The target was a bacterial YdhG-like domain-containing protein. Its binding site lay across a set of beta strands and their neighboring loops, a surface mixing aromatic side chains with histidines, lysines and arginines.

Target sequence: MATGQSAPTTIDAYIDGFPNDVRAILRRIRTAVKEAAPEAEEAIKYGIPTFVLHGNLVHFAAFRHHIGFYPAPSGIDHFKDALSAYARAKGSVRFPLDTPIPYELIKRIVRFRVTENTTRKAPKKTATTTAKRTSTTTSKTTSKTTSKKAPTRPRKNTE

The binder was a helical miniprotein of 63 residues.

Starting sequence: NRDEEEDFMAFKIMALMIYYFQKIEEAEENGDFSESAKKKIEKAAKELQKALKEYNEKFVFKQ

Predicted complex (target, then binder):
Amino acid sequence: MATGQSAPTTIDAYIDGFPNDVRAILRRIRTAVKEAAPEAEEAIKYGIPTFVLHGNLVHFAAFRHHIGFYPAPSGIDHFKDALSAYARAKGSVRFPLDTPIPYELIKRIVRFRVTENTTRKAPKKTATTTAKRTSTTTSKTTSKTTSKKAPTRPRKNTE
Amino acid sequence: NRDEEEDFMAFKIMALMIYYFQKIEEAEENGDFSESAKKKIEKAAKELQKALKEYNEKFVFKQ
């Protein structure tokens, strides 16, 4: 199992749960993603680092022997030739920790996903709702369980 | 080895979980809960359930 199984709420907190050599790799991946997608927002979803730009962009995670990179099925399919040396699963690819991580390929994949998300999310006609970092709808998309109040509770009958 | 196999299966389960939730999010964003969209979500759920069952049998219930 991966050692980073705590429930972090930021990418920094996630990274802090790993040994120094894995932290360095995770920080470098984070930097590569930020370079390729400077407008993306950081989040934790499903317990792992996530970048958001008009929807989920990419996720990544450390496992005991690999980095899992999750750029959605389209990101894997478009780059299948460049990824041919790596084991893949649905929408995902693993990069072994005992070999160099292909940071340039990660950036290429992220840039493709940026183009895909921005083309699919063409502006709605009003530029002013832009950016409204109101996509700080984070409250929903952070994977944070909603801060709902306690649901209804059956009351104890006195009888 | 067993340790590496477990690690790969955990990676695969994470991939299936992300995919499953992605299909739900797409349906919600598009307002599309047609029978076709529901089948995609159900198929993704079944793939995830199968992978979890395999993981449990190999690495949780058997030593």
């Amino acid at each position: 199992m991966a050692t980073g199984q705590s429930a972090p709420t930021t990418i920094d907190a996630y990274i802090d749960g790993f040994p120094n050599d894995v932290r360095a790799i995770l920080r470098r991946i984070r930097t590569a993603v930020k370079e390729a997608a400077p407008e993306a927002e950081e989040a934790i979803k499903y317990g792992i680092p996530t970048f958001v730009l008009h929807g989920n962009l990419v996720h990544f995670a450390a496992f005991r022997h690999h980095i899992g990179f999750y750029p959605a099925p389209s990101g894997i399919d478009h780059f299948k030739d460049a990824l041919s040396a790596y084991a893949r699963a649905k929408g995902s690819v693993r990069f072994p920790l005992d070999t160099p991580i292909p940071y340039e390929l990660i950036k290429r994949i992220v840039r493709f996903r940026v183009t895909e998300n921005t083309t699919r999310k063409a502006p709605k006609k009003t530029a002013t709702t832009t950016a409204k970092r109101t996509s700080t709808t984070t409250s929903k998309t952070t994977s944070k369980t909603t801060s709902k109040k306690a649901p209804t509770r059956p009351r104890k009958n006195t009888e | 080895n067993r340790d590496e196999e477990e690690d790969f299966m955990a990676f695969k389960i994470m991939a299936l979980m992300i995919y499953y939730f992605q299909k739900i999010e797409e349906a919600e964003e598009n307002g599309d809960f047609s029978e076709s969209a529901k089948k995609k979500i159900e198929k993704a759920a079944k793939e995830l359930q199968k992978a979890l069952k395999e993981y449990n049998e190999k690495f949780v219930f058997k030593q």

All structures and changes in binding described here were computed by a model, and none was measured.

The binder's first helix supplied nearly the whole starting interface. Its early turns met target F63, R64 and H65, its middle lay over target Y70, and its later turns reached target Y46 and N56. Each mutant was made from, and compared with, the best design so far, called the incumbent.

## Mutant 1: positions 11 and 19

The binder was changed from F to L at position 11 and Y to F at position 19. F11 had nestled among target residues including F63, Y70, V93 and R94, while Y19 had rested on target P73 and K90. Predicted affinity fell.

The model could not place this mutant reliably. Leucine may have filled the phenylalanine's space poorly, but its effect could not be separated from the loss of the tyrosine hydroxyl.

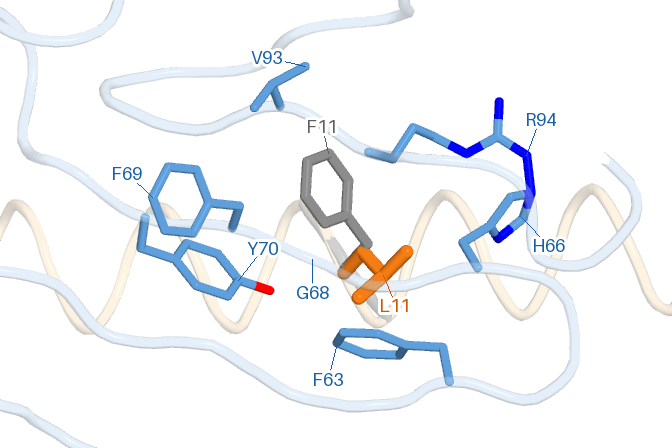
F to L at position 11, overlaid on the earlier pose, with the old side chain gray, the new one orange, and target residues including F63, Y70 and R94 blue. In every panel, a dashed line is a polar contact in that particular model; a bond that most other predictions lack is treated as absent in the text.

## Mutant 2: positions 3 and 21

D to M at position 3 replaced a salt bridge partner of target R64, and F to V at position 21 replaced a ring lying against target Y46. Computed binding went down sharply.

No dependable pose emerged. Methionine has no charge to offer arginine, and valine has less reach than phenylalanine, so either mutation could have contributed.

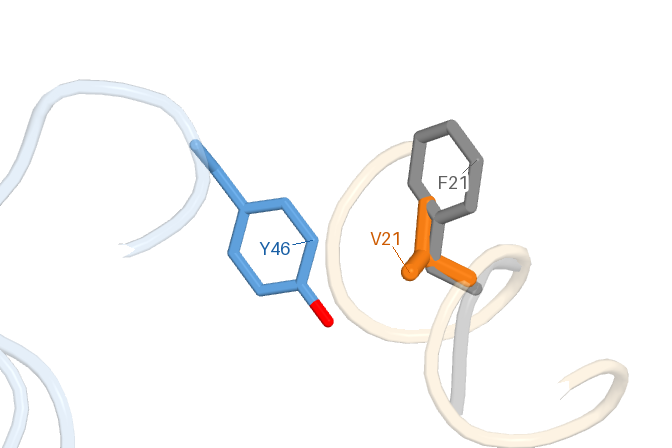
F to V at position 21 beside target Y46, overlaid on the earlier pose.

## Mutant 3: position 4

E to D at position 4 shortened a side chain that had only grazed target H65. The mutation was predicted to be tolerated, with no real gain, and the incumbent stayed.

Aspartate made the same glancing contact, suggesting that length mattered little here.

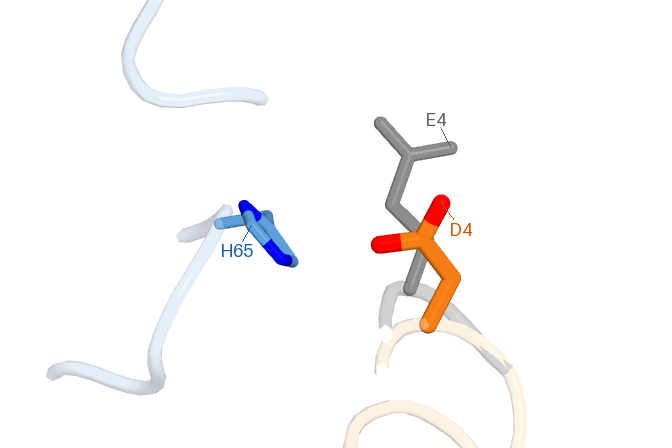
E to D at position 4 beside target H65.

## Mutant 4: position 14

Binder M14 had lain against target I48 and Y70. Changing M to Q at position 14 was predicted to impair binding.

The mutant's placement was uncertain. Glutamine is similar to methionine in length, but its polar amide was probably a poorer match for these largely nonpolar neighbors.

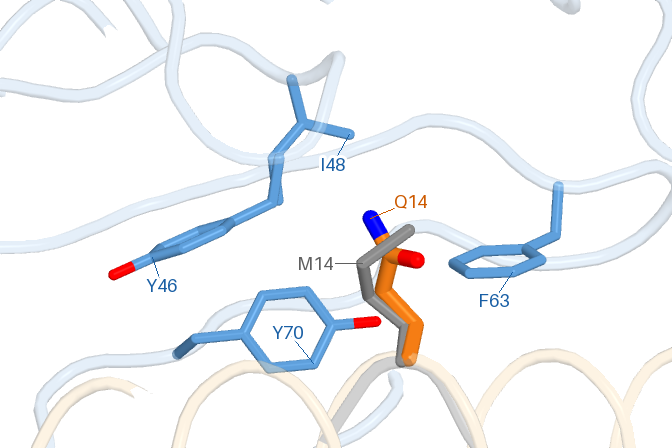
M to Q at position 14 near target I48 and Y70, overlaid on the earlier pose.

## Mutant 5: positions 21 and 55

This mutant paired F to K at position 21 with Y to F at position 55. F21 had contacted target Y46, whereas Y55, on the binder's second helix, had only brushed target M1. The pair was expected to hurt binding.

New contacts could not be assigned reliably. Losing the ring at position 21 seemed the likelier cause, although neither mutation was tested alone.

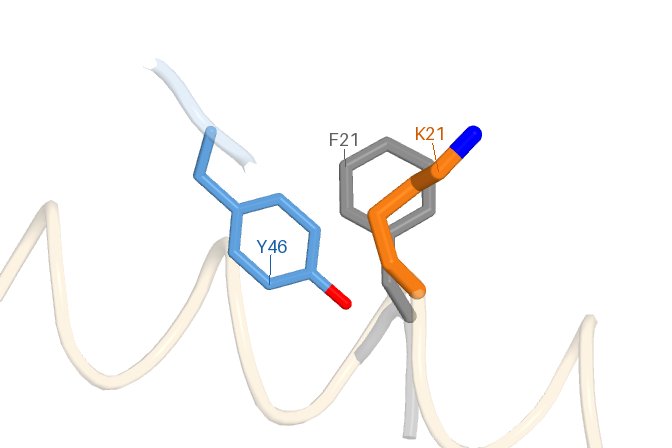
F to K at position 21 beside target Y46.

## Mutant 6: positions 8 and 14

F to Y at position 8 accompanied M to Q at position 14. F8 had leaned on target R94, and M14 on target I48 and Y70. Computed binding went down.

The pose was again unresolved. Glutamine had already been unfavorable alone, and the added tyrosine did not rescue it.

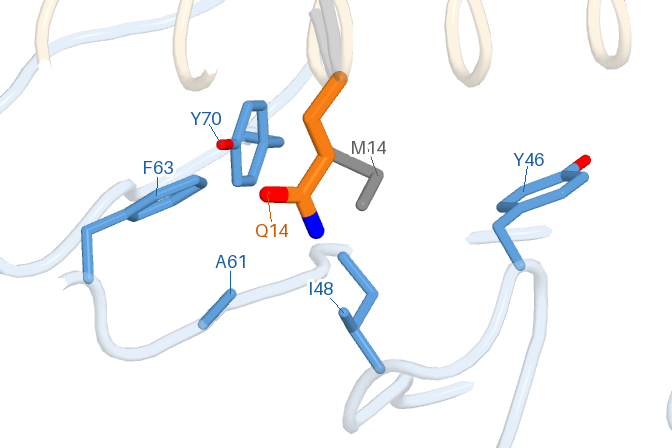
M to Q at position 14 among target Y46, I48, F63 and Y70, overlaid on the earlier pose.

## Mutant 7: positions 4 and 7

The mutations were E to F at position 4 and D to N at position 7. E4 had scarcely reached target H65, but D7 had hydrogen bonded to target H66 and to the backbone of target R64 and H65. Predicted affinity fell steeply.

The model found no convincing arrangement. A carboxylate accepts hydrogen bonds from backbone amides more strongly than asparagine does, which made position 7 a plausible cause, though the new phenylalanine could not be excluded.

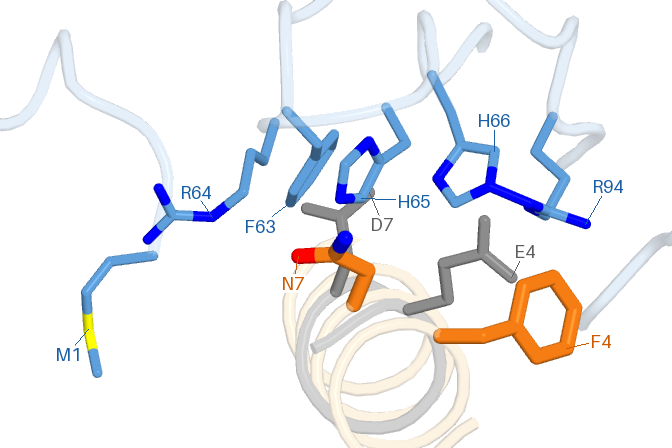
D to N at position 7 and E to F at position 4 near target R64, H65 and H66, overlaid on the earlier pose.

## Mutant 8: position 11

F to T at position 11 removed the ring lodged among target F63, Y70 and R94. This was predicted to be damaging.

No trustworthy contacts were available. Threonine probably gave up the ring's packing without supplying a compensating interaction, and its branched shape is also a modest fit for helices.

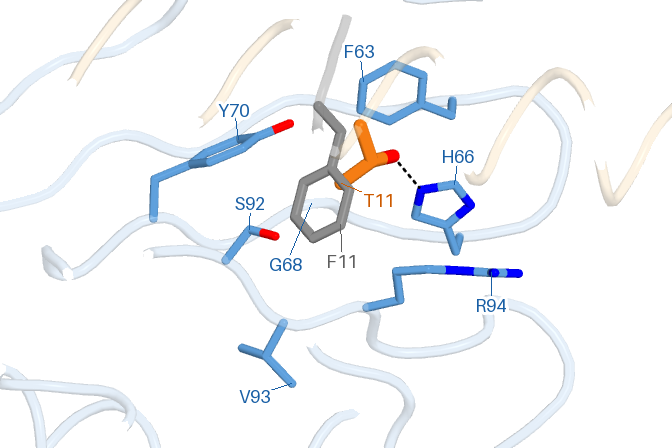
F to T at position 11 among target F63, H66, Y70 and R94.

## Mutant 9: positions 11 and 17

F to D at position 11 came with M to K at position 17. F11 had occupied the patch around target F63, Y70 and R94, and M17 had made marginal contact with target Y46. Predicted affinity rose greatly, and both mutations passed into a new incumbent.

D11 still touched target F63 and R94 and now hydrogen bonded to target H66 and Y70. K17 settled against target Y46, and binder E6 gained a salt bridge to target R64. A patch that had housed a phenyl ring thus also offered polar partners and a nearby positive charge, which aspartate could probably use better than leucine or threonine. This comparison alone could not divide the credit between the mutations.

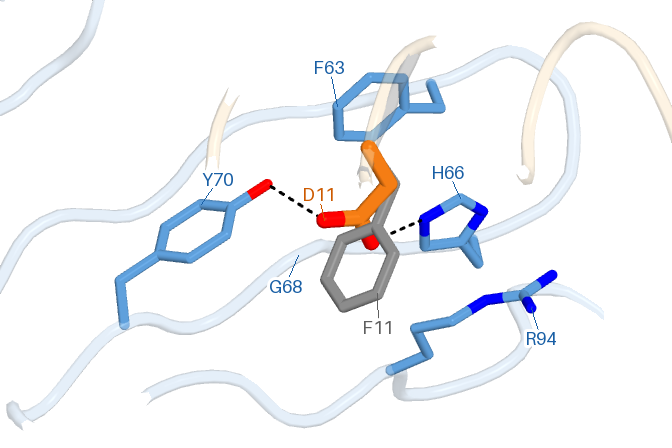
F to D at position 11 near target H66, Y70 and R94, with the old binder overlaid on the new pose.

## Mutant 10: position 10

A to L at position 10 enlarged a side chain in contact with target F63. Computed binding went up, and this mutant became the incumbent.

Leucine kept the same partner and probably buried more of its hydrophobic ring than alanine's methyl group could.

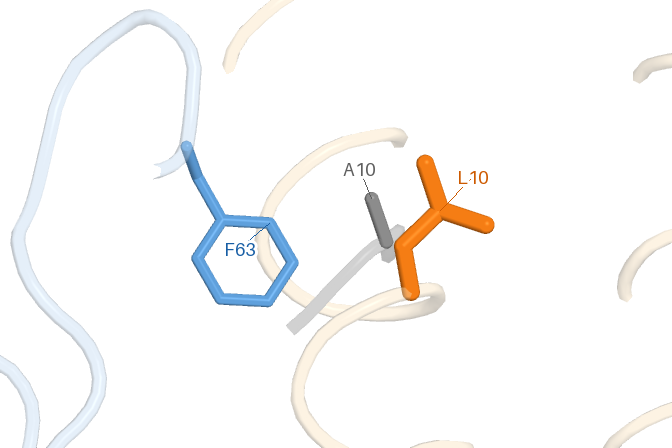
A to L at position 10 beside target F63.

## Mutant 11: position 15

A to Y at position 15 enlarged a side chain in contact with target Y70. The mutation was expected to hurt binding.

Tyrosine touched target Y70, G91 and S92, and binder D7 picked up target H66, but binder Y19 lost target P73. The bulky ring may have kept the helix from seating closely, despite the added contacts.

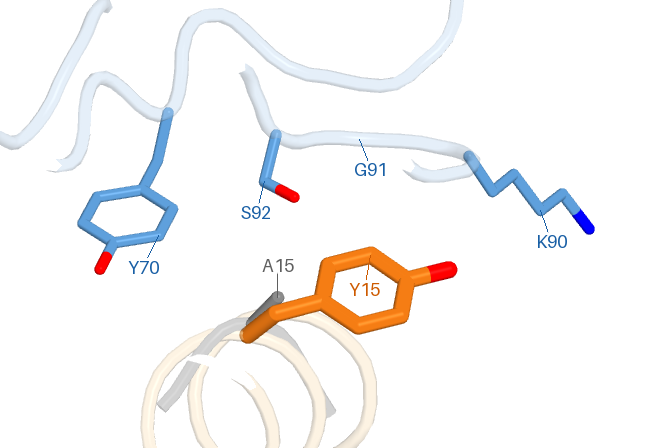
A to Y at position 15 near target Y70, G91 and S92.

## Mutant 12: position 15

A to G at position 15 deleted the methyl group resting on target Y70. Predicted affinity fell.

Glycine hardly reached that tyrosine, and binder E25 lost its hydrogen bond to target N56. Lost packing and a more flexible helix were both plausible costs. With larger and smaller residues each disfavored, alanine appeared well sized for the space.

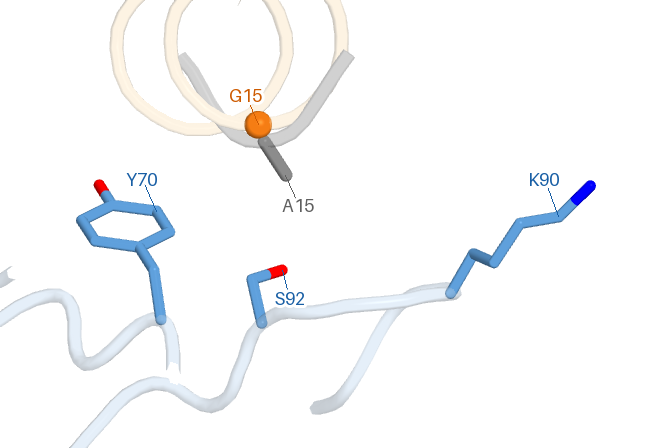
A to G at position 15 near target Y70, K90 and S92.

## Mutant 13: position 11

D to F at position 11 restored the starting residue. In the incumbent, D11 had hydrogen bonded to target H66 and Y70 and formed a salt bridge with target R94. The reversal was predicted to impair binding severely.

Phenylalanine spread over target H66, R88, A89, S92, V93 and R94 but could make none of those polar bonds. A backbone hydrogen bond between binder F8 and target R94 also disappeared. Because binder K17 remained, this mutant isolated the value of aspartate, which probably came from its polar network.

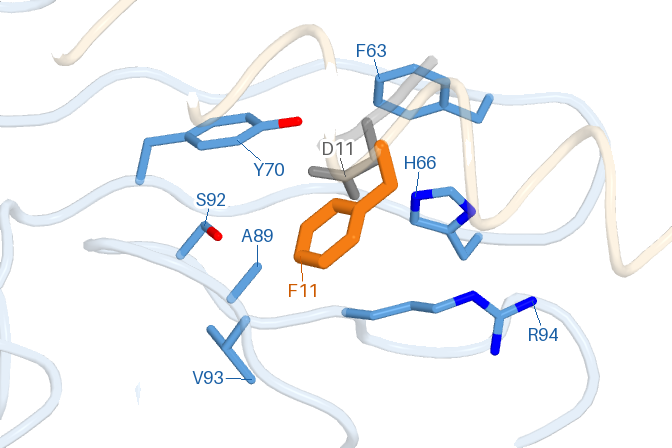
D to F at position 11 among target H66, Y70, S92 and R94.

## Mutant 14: position 22

Binder Q22 had hydrogen bonded to target N56. With Q to T at position 22, computed binding held about level, and the incumbent was retained.

Threonine also bonded to target N56, and binder E25 gained a hydrogen bond to target Y46. Either polar side chain seemed adequate.

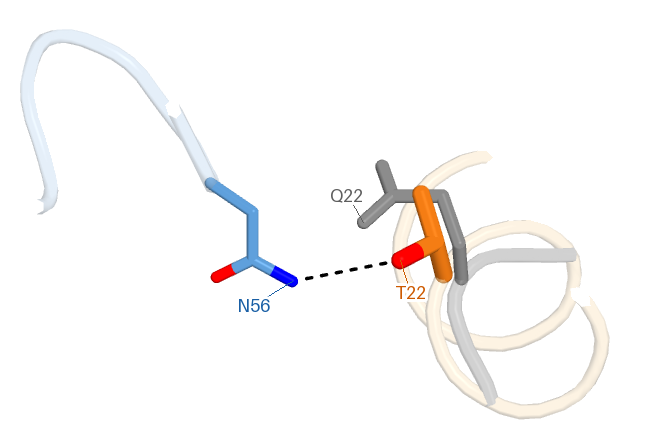
Q to T at position 22 beside target N56.

## Mutant 15: position 19

Y to E at position 19 put an acid where a ring had lain against target P73 and K90. Predicted affinity was essentially unchanged, and the mutation was not kept.

Glutamate gave up target P73 but stayed against target K90, now with a salt bridge. The charge pairing may have roughly repaid the lost packing.

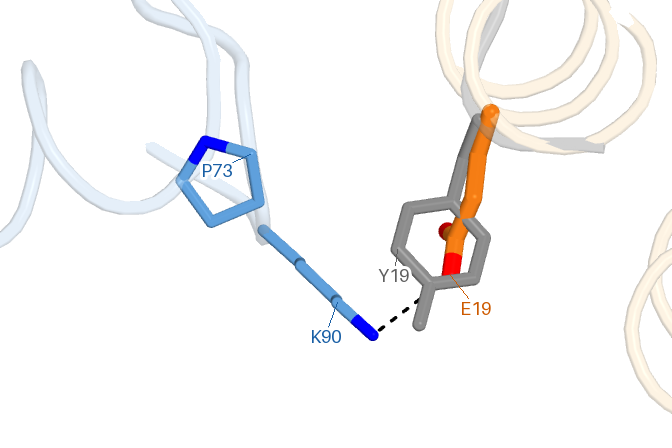
Y to E at position 19 beside target P73 and K90.

## Mutant 16: positions 15 and 21

A to Y at position 15 was combined with F to E at position 21. The old residues had touched target Y70 and Y46, respectively. Together the mutations were predicted to be damaging.

The binder shifted. Y15 met target Y70, K90, G91 and S92, and E21 stayed on target Y46, but binder Y19 left both target P73 and K90. Crowding at position 15 could have explained this, so the glutamate's own effect remained unclear.

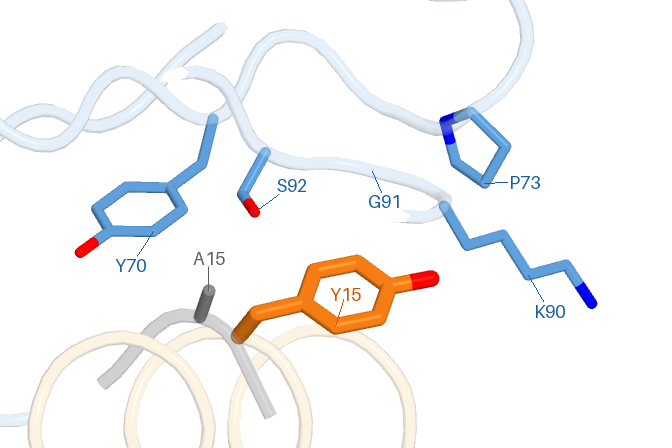
A to Y at position 15 near target Y70, P73 and K90.

## Mutant 17: positions 11 and 15

This mutant carried D to Y at position 11 and A to L at position 15. D11 had bonded to target H66, Y70 and R94, and A15 had sat against target Y70. Computed binding went down by a wide margin.

In a shifted pose, Y11 made broad contact and hydrogen bonded to target S92, while L15 touched target Y70, G91 and S92. Binder Y19 again lost its partners. Losing the carboxylate and crowding position 15 probably both contributed.

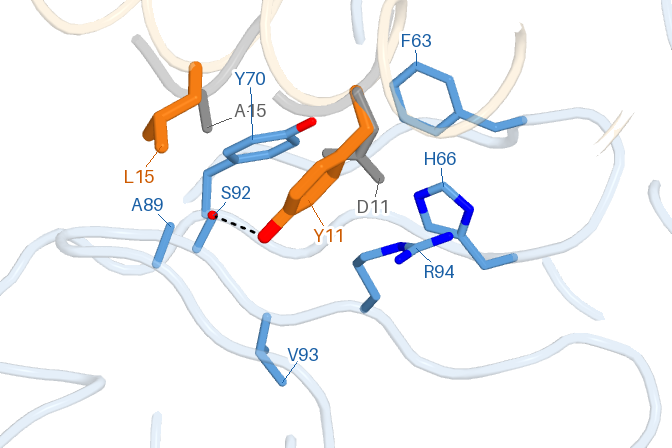
D to Y at position 11 and A to L at position 15 near target H66, Y70, S92 and R94.

## Mutant 18: position 4

E to I at position 4 replaced an acid that, in this incumbent, lay against target H65. It was expected neither to help nor to hurt appreciably, and was not adopted.

Isoleucine kept that contact, and binder D7 gained one with target H66. Charge at position 4 appeared dispensable.

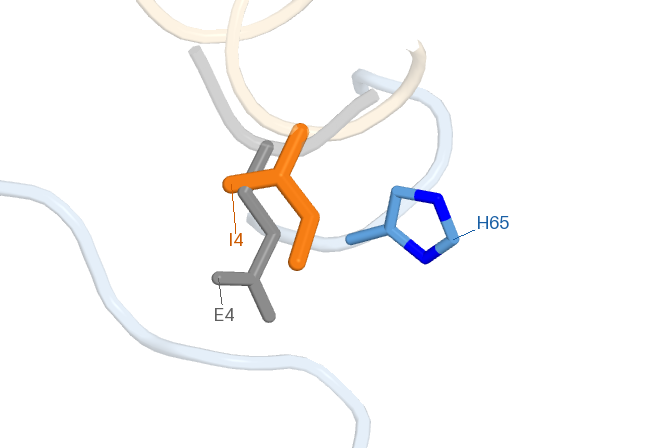
E to I at position 4 beside target H65.

## The resulting design and the target's preferences

The best design was mutant 10, whose predicted binding was far better than that of the start. It carried A to L at position 10, F to D at position 11 and M to K at position 17, and its interface was modelled with confidence.

Final sequence: NRDEEEDFMLDKIMALKIYYFQKIEEAEENGDFSESAKKKIEKAAKELQKALKEYNEKFVFKQ

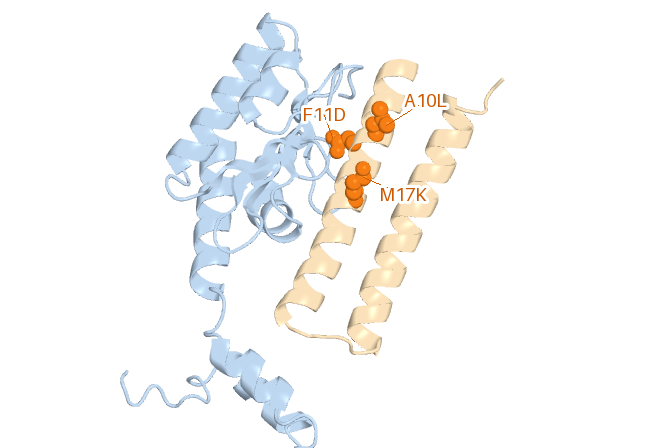
The whole final complex, with the target pale blue, the binder pale orange and the side chains that differ from the start as orange spheres.

The predictions most clearly favored aspartate at binder position 11, facing target H66, Y70 and R94. Around it they favored nonpolar side chains of particular sizes: leucine at 10 against target F63, methionine at 14 against target I48 and Y70, and alanine at 15 against target Y70.

Toward the start of the helix, binder D3, E6 and D7 paired with target R64, while farther along binder K17, I18 and F21 gathered around target Y46. This suggested acids for the first group and side chains with ample nonpolar surface for the second, although none of these positions was mutated alone. Binder positions 4, 19 and 22 accepted the alternatives tried singly, each of which kept a contact with the target.

The predictions argued against an aromatic ring in place of the aspartate at 11, a polar amide at 14, and either bulk or glycine at 15. Less certainly, they also argued against giving up the acids at 3 and 7 or the ring at 21.